Side-chain requirements for an antibody Fv against ZapA

The site on the cell division protein ZapA from Oceanospirillaceae posed a problem of mixed chemistry. Its main helix interspersed small alanines and a tyrosine with acidic and basic side chains, so a binder had to cover shallow nonpolar patches while accommodating charges of both signs. All structures and binding effects described here were computed, and none of the binders was made or assayed.

Target sequence: MSQDARTVTVKLLDKEYTISCPDGAEAELLASADYLDAKMREIKTSGKIVGLERIAVMAALNMSHELIRSREQSRSSVEMQLRRLGHKIDQSLERMEQPDTPPENLS

Starting Fv: VH: QVQLQQSGAELVRPGTSVKMSCKAAGYTFTDSDIGWIKQRPGHGLEWIGDINPADGITNYNEKFKVKATLTADTSSVTAYMQLSSLTSEDSAIYYCTRNFMEALLYWGQGTLVTVSA VL: DIVMTQSPSSLAMSVGQKVTLSCKSSQSLLDSSGSNLGLAWYQQKPGQSPKMLVYFTSRRYSGVPDRFIGSGSGTDFTLTISSVQAEDLADYFCQQTLSSPLTFGAGTKLELK

A model of the two together, with the target as the first chain:
Amino acid sequence: MSQDARTVTVKLLDKEYTISCPDGAEAELLASADYLDAKMREIKTSGKIVGLERIAVMAALNMSHELIRSREQSRSSVEMQLRRLGHKIDQSLERMEQPDTPPENLS
Amino acid sequence: QVQLQQSGAELVRPGTSVKMSCKAAGYTFTDSDIGWIKQRPGHGLEWIGDINPADGITNYNEKFKVKATLTADTSSVTAYMQLSSLTSEDSAIYYCTRNFMEALLYWGQGTLVTVSA
Amino acid sequence: DIVMTQSPSSLAMSVGQKVTLSCKSSQSLLDSSGSNLGLAWYQQKPGQSPKMLVYFTSRRYSGVPDRFIGSGSGTDFTLTISSVQAEDLADYFCQQTLSSPLTFGAGTKLELK
Repeated sequence: MSQDARTVTVKLLDKEYTISCPDGAEAELLASADYLDAKMREIKTSGKIVGLERIAVMAALNMSHELIRSREQSRSSVEMQLRRLGHKIDQSLERMEQPDTPPENLS
Repeated sequence: QVQLQQSGAELVRPGTSVKMSCKAAGYTFTDSDIGWIKQRPGHGLEWIGDINPADGITNYNEKFKVKATLTADTSSVTAYMQLSSLTSEDSAIYYCTRNFMEALLYWGQGTLVTVSA
Repeated sequence: DIVMTQSPSSLAMSVGQKVTLSCKSSQSLLDSSGSNLGLAWYQQKPGQSPKMLVYFTSRRYSGVPDRFIGSGSGTDFTLTISSVQAEDLADYFCQQTLSSPLTFGAGTKLELK
């Protein structure tokens, strides 16, 4: 990391989270959070699930299901973006190794 | 600061090829697709294709599949586009982009290609 | 291919006025899960490359002023500039991000009266 204090603030269901951010990843991390927030708001609006934690778990399960289903069909732009989102999340969890590709969550 | 620096303008003859470059800086090159966009006056913006620098996988607009070849070199942190069999229809400004979920978050400054008999 | 239709093709406005730009797609931009994230907007000032304004239909890119508002769903989308400034004189393009090939509208040129 080139700067220890670099962080971004993301919003998920109007709650703020401050997280560390590698240099040059700010726009992608913000876009990733916006994508997750959109999926969480859809679940909240359905009215079936109450509570931030439950909504977040359901969003993650839905996104995982779409990723697995995409691997069973022809690749699409959506599948590629979900795979890249997973990679960005791994980087944001403060892995100190070079930001080389971890084992890909492909196919 | 994220930057995509493209190679300079090209003046070329019909029937030849041209290869242009897009050098990335300020981010991890293998983390994002590099897209390529054509802009001609009066014809708007056209998506040519993109390349994943991590594994070299490309996606092409069928319209450009024969015309364009996309490559990336991680050691030089540079993406390339080669246009073949140039005609006057290929005269345009060509942009490289850093993509996220098919949104074009960053744009290079463009490379002007002029095909002149 | 998804055809993107923008209107008007050009528009002249005074500083401070509200502007609404239309973008319509030939088919729904909802993804397979029903999410409405498939539209982006770009601004291109004369002599410059395009710049991201709005992605995922309504999410402003970092540093984009609050006066730029993306909205719409399905096939009908708008970019609203709530109070036009002199620096907003540009071409505006919409793009569908849903499926290959990625396609753009022909653009709307915003001019100052």

Numbering was sequential along each chain and followed no antibody scheme. H: and L: mark the binder's heavy and light chains, and unprefixed residues belong to the target. Each variant was made from, and compared with, the best design so far, called the incumbent.

The first variant combined H:threonine 30 to tyrosine, H:aspartate 33 to tyrosine and L:aspartate 31 to serine, and it ranked lower than the start. H:Thr30 had only grazed Arg84, but H:Asp33 and L:Asp31 had formed salt bridges with Arg84 and Lys39. The variant could not be placed reliably, perhaps because neutral side chains cannot preserve those ion pairs.

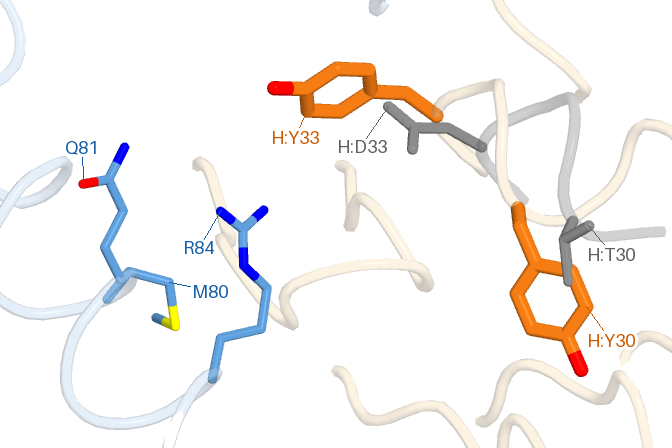
H:threonine 30 to tyrosine and H:aspartate 33 to tyrosine near Met80, Gln81 and Arg84, with old side chains gray, new ones orange and target residues blue. Here and below, any dashes link polar atoms that lie close in one sampled model; only those that persist from model to model count as bonds in the text.

H:glutamate 102 to tyrosine with L:serine 35 to lysine was predicted to destabilize the complex greatly. H:Glu102 had hydrogen-bonded to Gln81, and L:Ser35, in CDR-L1, to Lys39 and Glu42. No dependable pose emerged, although a long cation would plausibly be unwelcome beside Lys39.

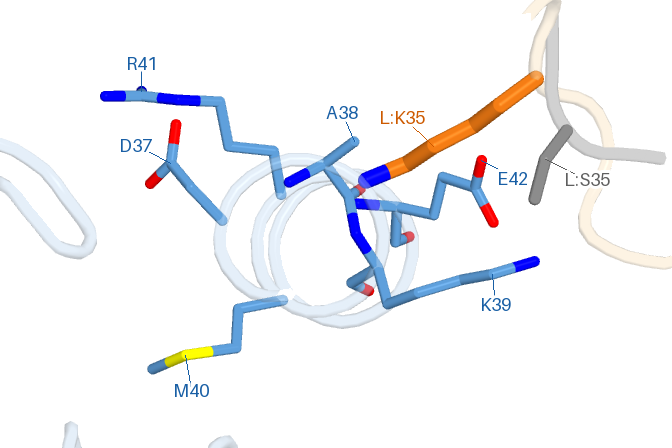
L:serine 35 to lysine near Lys39 and Glu42, with the variant overlaid on the earlier pose.

Pairing H:aspartate 31 to histidine with L:phenylalanine 56 to leucine gave a variant that came out behind in the prediction. H:Asp31 had made a salt bridge with Lys88 and a backbone hydrogen bond to Arg84, whereas histidine merely brushed Glu28. In CDR-L2, leucine kept the ring's contacts with Asp34 and Tyr35 but missed Ala31. The binder shifted, and CDR-H3 lost packing against Ala27 and Glu28.

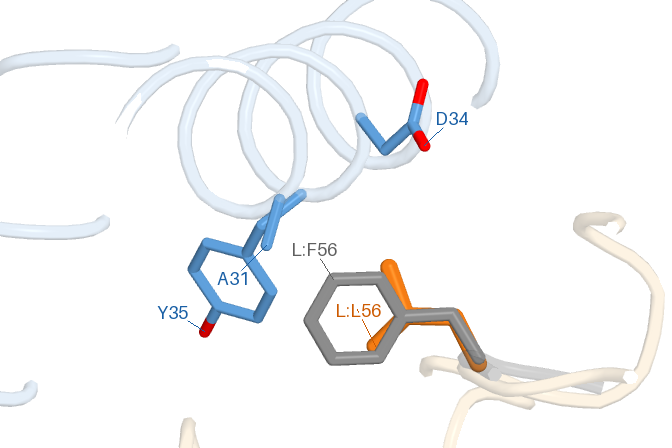
L:phenylalanine 56 to leucine beside Ala31, Asp34 and Tyr35.

H:glycine 26 to asparagine and H:tyrosine 27 to isoleucine, both in CDR-H1, left the ranking essentially unchanged, and the incumbent stayed. Position 26 remained marginal, and isoleucine gave up the tyrosine's packing against Gly24. In the shifted pose H:Leu105 gained contact with Glu28, possibly offsetting that loss.

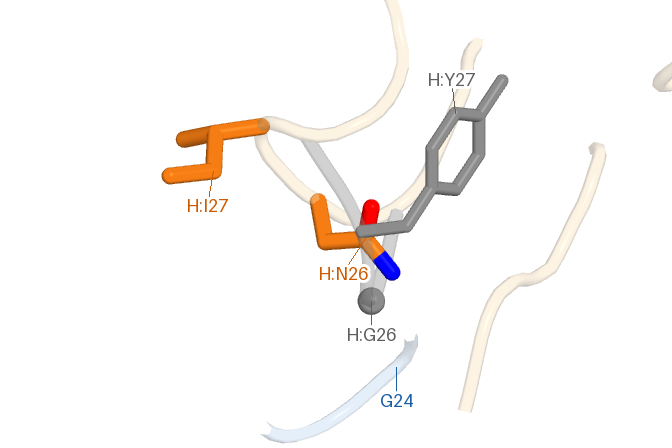
H:glycine 26 to asparagine and H:tyrosine 27 to isoleucine near Gly24, with the old binder overlaid on the new pose.

H:aspartate 55 to phenylalanine plus L:serine 32 to glutamine ranked worse. H:Asp55, in CDR-H2, had made no persistent contact, and L:Ser32 had scarcely reached Arg69. The new pose was uncertain, and these sparse contacts did not explain the result.

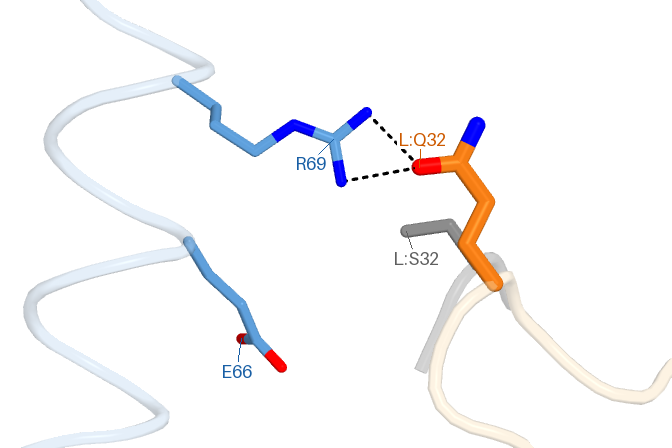
L:serine 32 to glutamine near Glu66 and Arg69.

Together, H:glutamate 102 to glutamine, H:leucine 105 to isoleucine and L:phenylalanine 56 to leucine were expected to reduce affinity. The hydrogen bond from H:Glu102 to Gln81 disappeared, and L:Leu56 again fell short of Ala31. As the pose moved, both H:Ile105 and H:Tyr106 came away from Ala27, suggesting that this small patch was sensitive to side-chain shape.

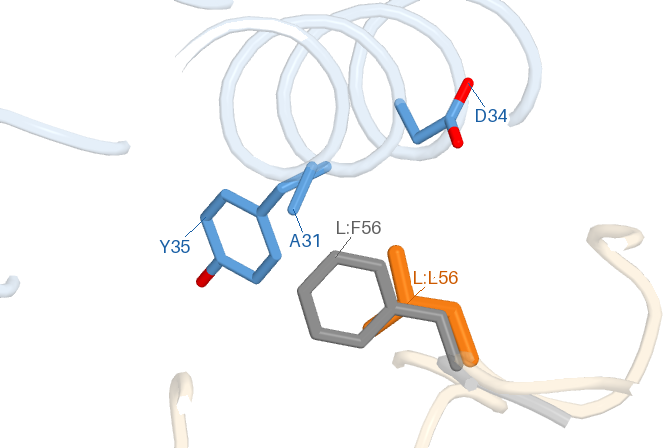
L:phenylalanine 56 to leucine with Ala31, Asp34 and Tyr35.

A variant carrying H:aspartate 55 to asparagine, L:serine 35 to asparagine and L:arginine 59 to methionine ranked far lower. H:Asp55 had lacked a steady partner, but L:Ser35 had bridged Lys39 and Glu42, and L:Arg59 in CDR-L2 had paired with both Asp34 and Asp37. The binding mode was unresolved; methionine's inability to form those salt bridges was one likely cost.

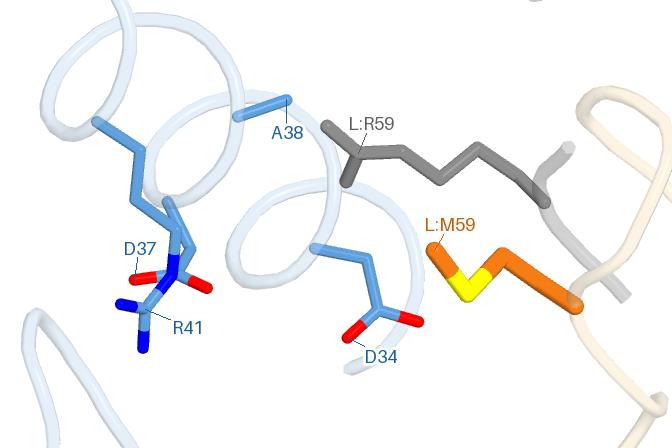
L:arginine 59 to methionine near Asp34, Asp37 and Arg41.

H:phenylalanine 100 to histidine and H:tyrosine 106 to phenylalanine, both in CDR-H3, were predicted to stabilize the complex, and this variant became the incumbent. H:Phe100 had lain against Glu28, Ala31 and Ser32. Histidine retained the Glu28 packing and added hydrogen bonds to the Glu28 backbone and to Ser32, so a polar ring appeared to suit this spot. H:Phe106 still covered Ala27 without the hydroxyl, and H:Leu105 gained packing against Glu28. Neither mutation was tried alone.

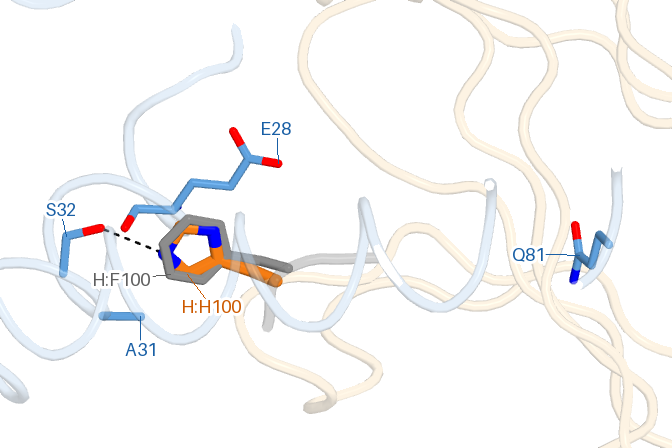
H:phenylalanine 100 to histidine among Glu28, Ala31 and Ser32.

Against this incumbent, L:serine 33 to asparagine with L:tyrosine 55 to isoleucine came out far behind in the prediction. L:Ser33 had hydrogen-bonded to Lys39 and Glu66. The framework residue L:Tyr55 had rested on Ala31 and Asp34 and hydrogen-bonded to the latter, which isoleucine's side chain cannot do. No trustworthy pose was obtained.

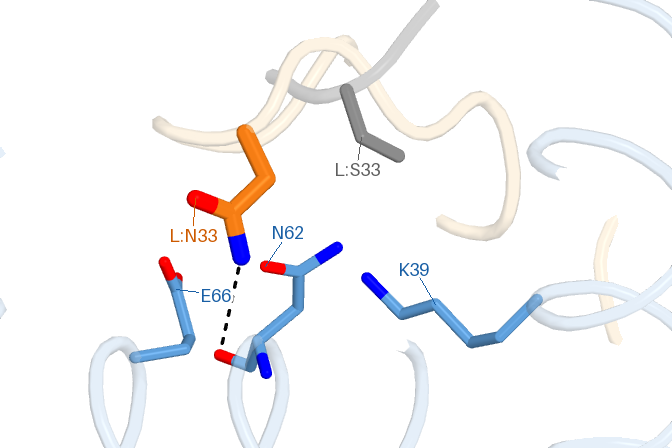
L:serine 33 to asparagine near Lys39, Asn62 and Glu66.

Affinity was expected to fall sharply with H:arginine 98 to proline, L:aspartate 31 to leucine and L:phenylalanine 56 to leucine. H:Arg98, at the base of CDR-H3, had bound the Gly24 backbone and formed a salt bridge with Glu28, and proline can do neither. The mutations also removed the carboxylate facing Lys39 and the ring lying over Ala31, Asp34 and Tyr35. The pose was undetermined, and any of these changes could have contributed.

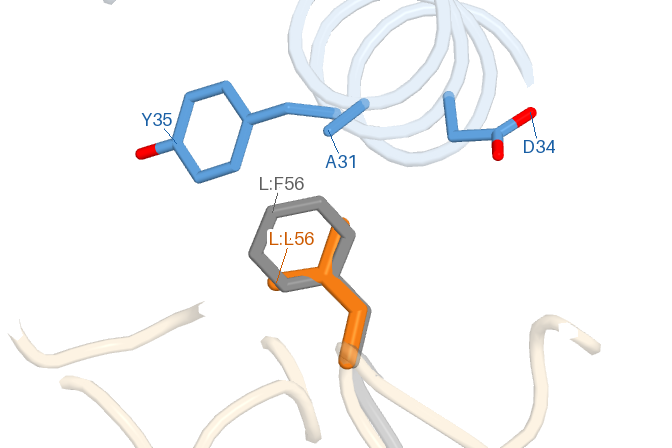
L:phenylalanine 56 to leucine near Ala31, Asp34 and Tyr35, with the variant overlaid on the earlier pose.

H:glycine 26 to threonine and H:leucine 105 to histidine ranked much worse. H:Gly26 had only skimmed Asp23 and Gly24, while H:Leu105 had nestled against Ala27 and Glu28. The model gave no clear placement, but a rigid polar ring may have fitted the leucine's position poorly.

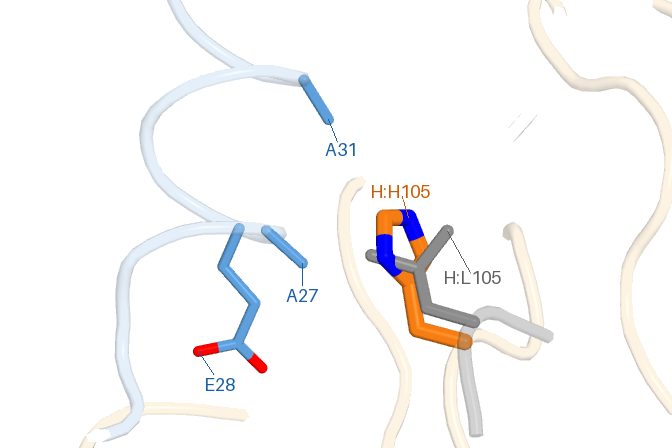
H:leucine 105 to histidine beside Ala27, Glu28 and Ala31.

L:asparagine 36 to histidine, combined with L:tyrosine 55 to histidine, was predicted to destabilize the complex severely. L:Asn36 had made only glancing contact with Glu42. The pose was unreliable, though the shorter ring at L:55 might have been unable to both cover Ala31 and hydrogen-bond to Asp34 as tyrosine had.

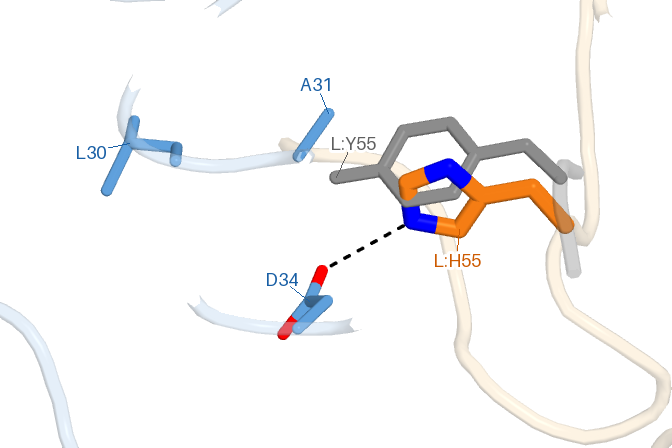
L:tyrosine 55 to histidine near Leu30, Ala31 and Asp34.

With H:leucine 105 to phenylalanine and H:phenylalanine 106 to glutamate, the design ranked much lower. Both original side chains had covered Ala27, and the leucine had also touched Glu28. No convincing complex was modelled. Extra bulk, or a carboxylate on a nonpolar patch near Glu28, could have been responsible.

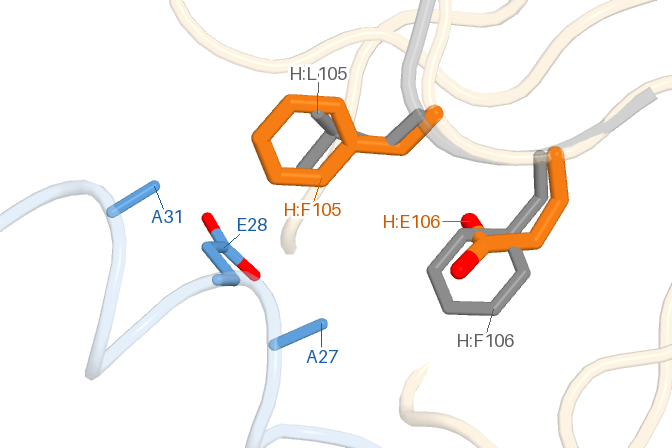
H:leucine 105 to phenylalanine and H:phenylalanine 106 to glutamate near Ala27, Glu28 and Ala31.

H:methionine 101 to asparagine plus L:serine 33 to arginine was expected to reduce affinity substantially. H:Met101 in CDR-H3 had packed against Tyr35, a role ill suited to a short amide, and arginine replaced a hydrogen-bond partner of Lys39 with a like charge. Both explanations remained tentative because the pose was unsettled.

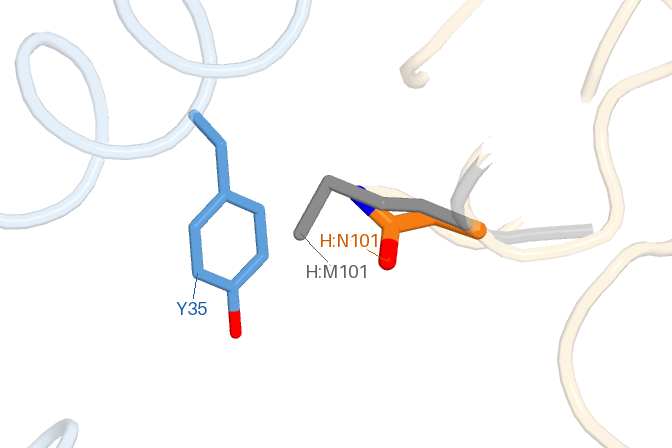
H:methionine 101 to asparagine near Tyr35, with the variant overlaid on the earlier pose.

H:tyrosine 27 to lysine, H:aspartate 31 to lysine and H:alanine 103 to leucine came out ahead in the prediction and were carried forward. H:Lys27 lost the tyrosine's contact with Gly24. H:Asp31 had by now only grazed Glu28, and its replacement grazed Pro22, while H:Leu103 lightly touched Ala31 where alanine had made no steady contact. The pose shifted, H:Thr28 took over from H:Val2 against Gly24, and H:Arg98 packed less against Glu28. These contacts did not explain the gain, though added positive charge may have suited the acidic surroundings.

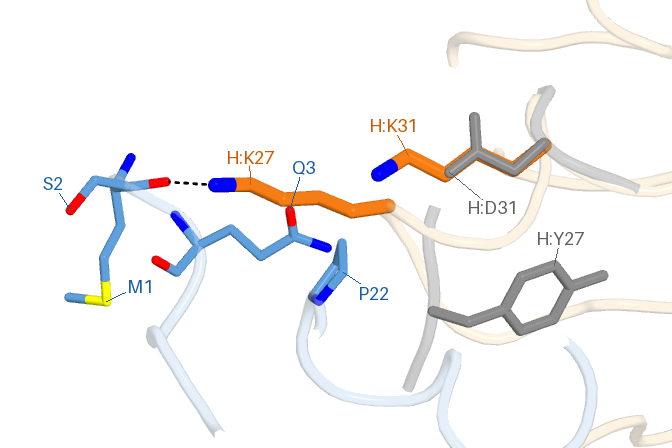
H:tyrosine 27 to lysine and H:aspartate 31 to lysine near Met1, Ser2, Gln3 and Pro22, with the old binder overlaid on the new pose.

H:aspartate 55 to glutamate with H:glutamate 102 to lysine ranked higher and became the incumbent. H:Asp55 had brushed Ser107, H:Glu102 no longer had a stable partner, and neither replacement engaged the target steadily. The pose adjusted and L:Ser32 gained a hydrogen bond to Arg69, so the benefit was probably indirect.

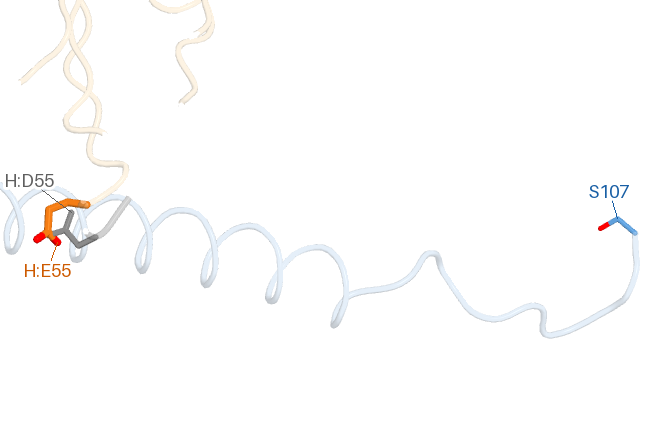
H:aspartate 55 to glutamate near Ser107.

L:leucine 37 to methionine and L:tyrosine 55 to lysine ranked worse. Methionine kept the CDR-L1 leucine's packing against Tyr35 and Ala38 and also reached Lys39. Lysine still lay on Ala31 and Asp34, exchanging the hydrogen bond to Asp34 for a salt bridge. L:Asn36 gained a backbone hydrogen bond to Glu42 and L:Arg59 packed against Ala38, but L:Tyr61 left Ala27. That loss, or the missing aromatic ring, may have outweighed the new contacts.

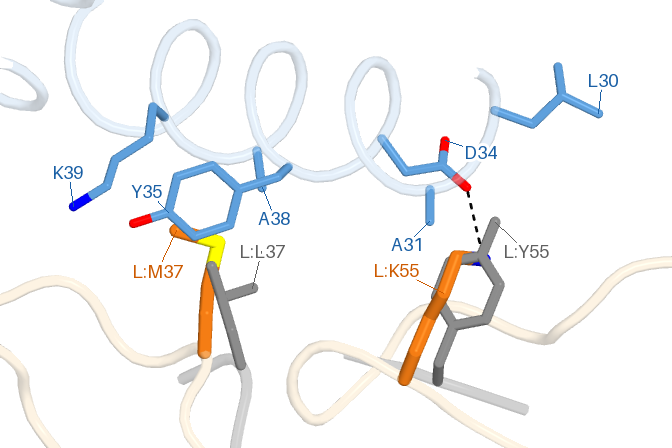
L:leucine 37 to methionine and L:tyrosine 55 to lysine with Ala31, Asp34, Tyr35, Ala38 and Lys39.

H:methionine 101 to phenylalanine, L:tyrosine 55 to arginine and L:arginine 59 to glutamate were together predicted to destabilize the complex markedly. The mutations altered the packing partners of Tyr35 and Ala31 and put an acid where arginine had paired with Asp34 and Asp37. No credible pose resulted, and repulsion from those aspartates was a plausible contributor.

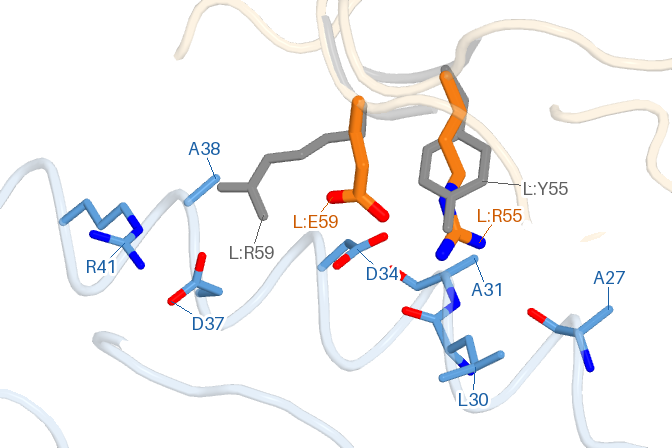
L:tyrosine 55 to arginine and L:arginine 59 to glutamate near Ala31, Asp34, Asp37 and Arg41, with the variant overlaid on the earlier pose.

The best design overall retained the starting light chain and carried H:Lys27, H:Lys31, H:Glu55, H:His100, H:Lys102, H:Leu103 and H:Phe106. It ranked far higher than the start, and its interface was predicted with confidence.

Final Fv: VH: QVQLQQSGAELVRPGTSVKMSCKAAGKTFTKSDIGWIKQRPGHGLEWIGDINPAEGITNYNEKFKVKATLTADTSSVTAYMQLSSLTSEDSAIYYCTRNHMKLLLFWGQGTLVTVSA VL: DIVMTQSPSSLAMSVGQKVTLSCKSSQSLLDSSGSNLGLAWYQQKPGQSPKMLVYFTSRRYSGVPDRFIGSGSGTDFTLTISSVQAEDLADYFCQQTLSSPLTFGAGTKLELK

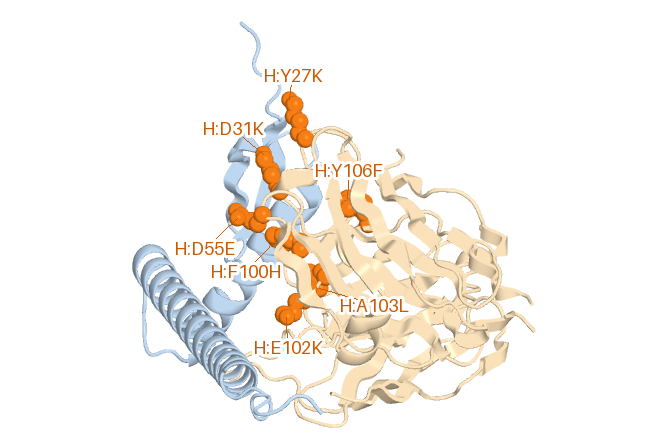
The whole final complex, with the target pale blue, the binder pale orange and side chains that differ from the start as orange spheres.

The predictions favored a binder that followed the helix from Ala27 to Glu42 and matched its changing chemistry. Around Gly24, Glu28 and Ser32, this meant arginine at H:98 and hydrogen-bonding side chains at H:32 and H:100. Ala27 was best covered by H:Leu105 and aromatic rings at H:106 and L:61, and Tyr35 by the nonpolar H:Met101, L:Leu37 and L:Phe56. The Asp34 and Asp37 pair was matched by tyrosine at L:55 and arginine at L:59, and Lys39, Glu42 and Arg69 by L:Asp31 and the small serines at L:32, L:33 and L:35.

Because mutations always came in groups, these preferences were inferred. The predictions argued against enlarging those serines, removing the charges at H:98, L:31 or L:59, and replacing H:Met101, H:Leu105, L:Tyr55 or L:Phe56. They left more latitude at H:27, H:31 and H:102, where lysines with little direct target contact appeared in the higher-ranking designs.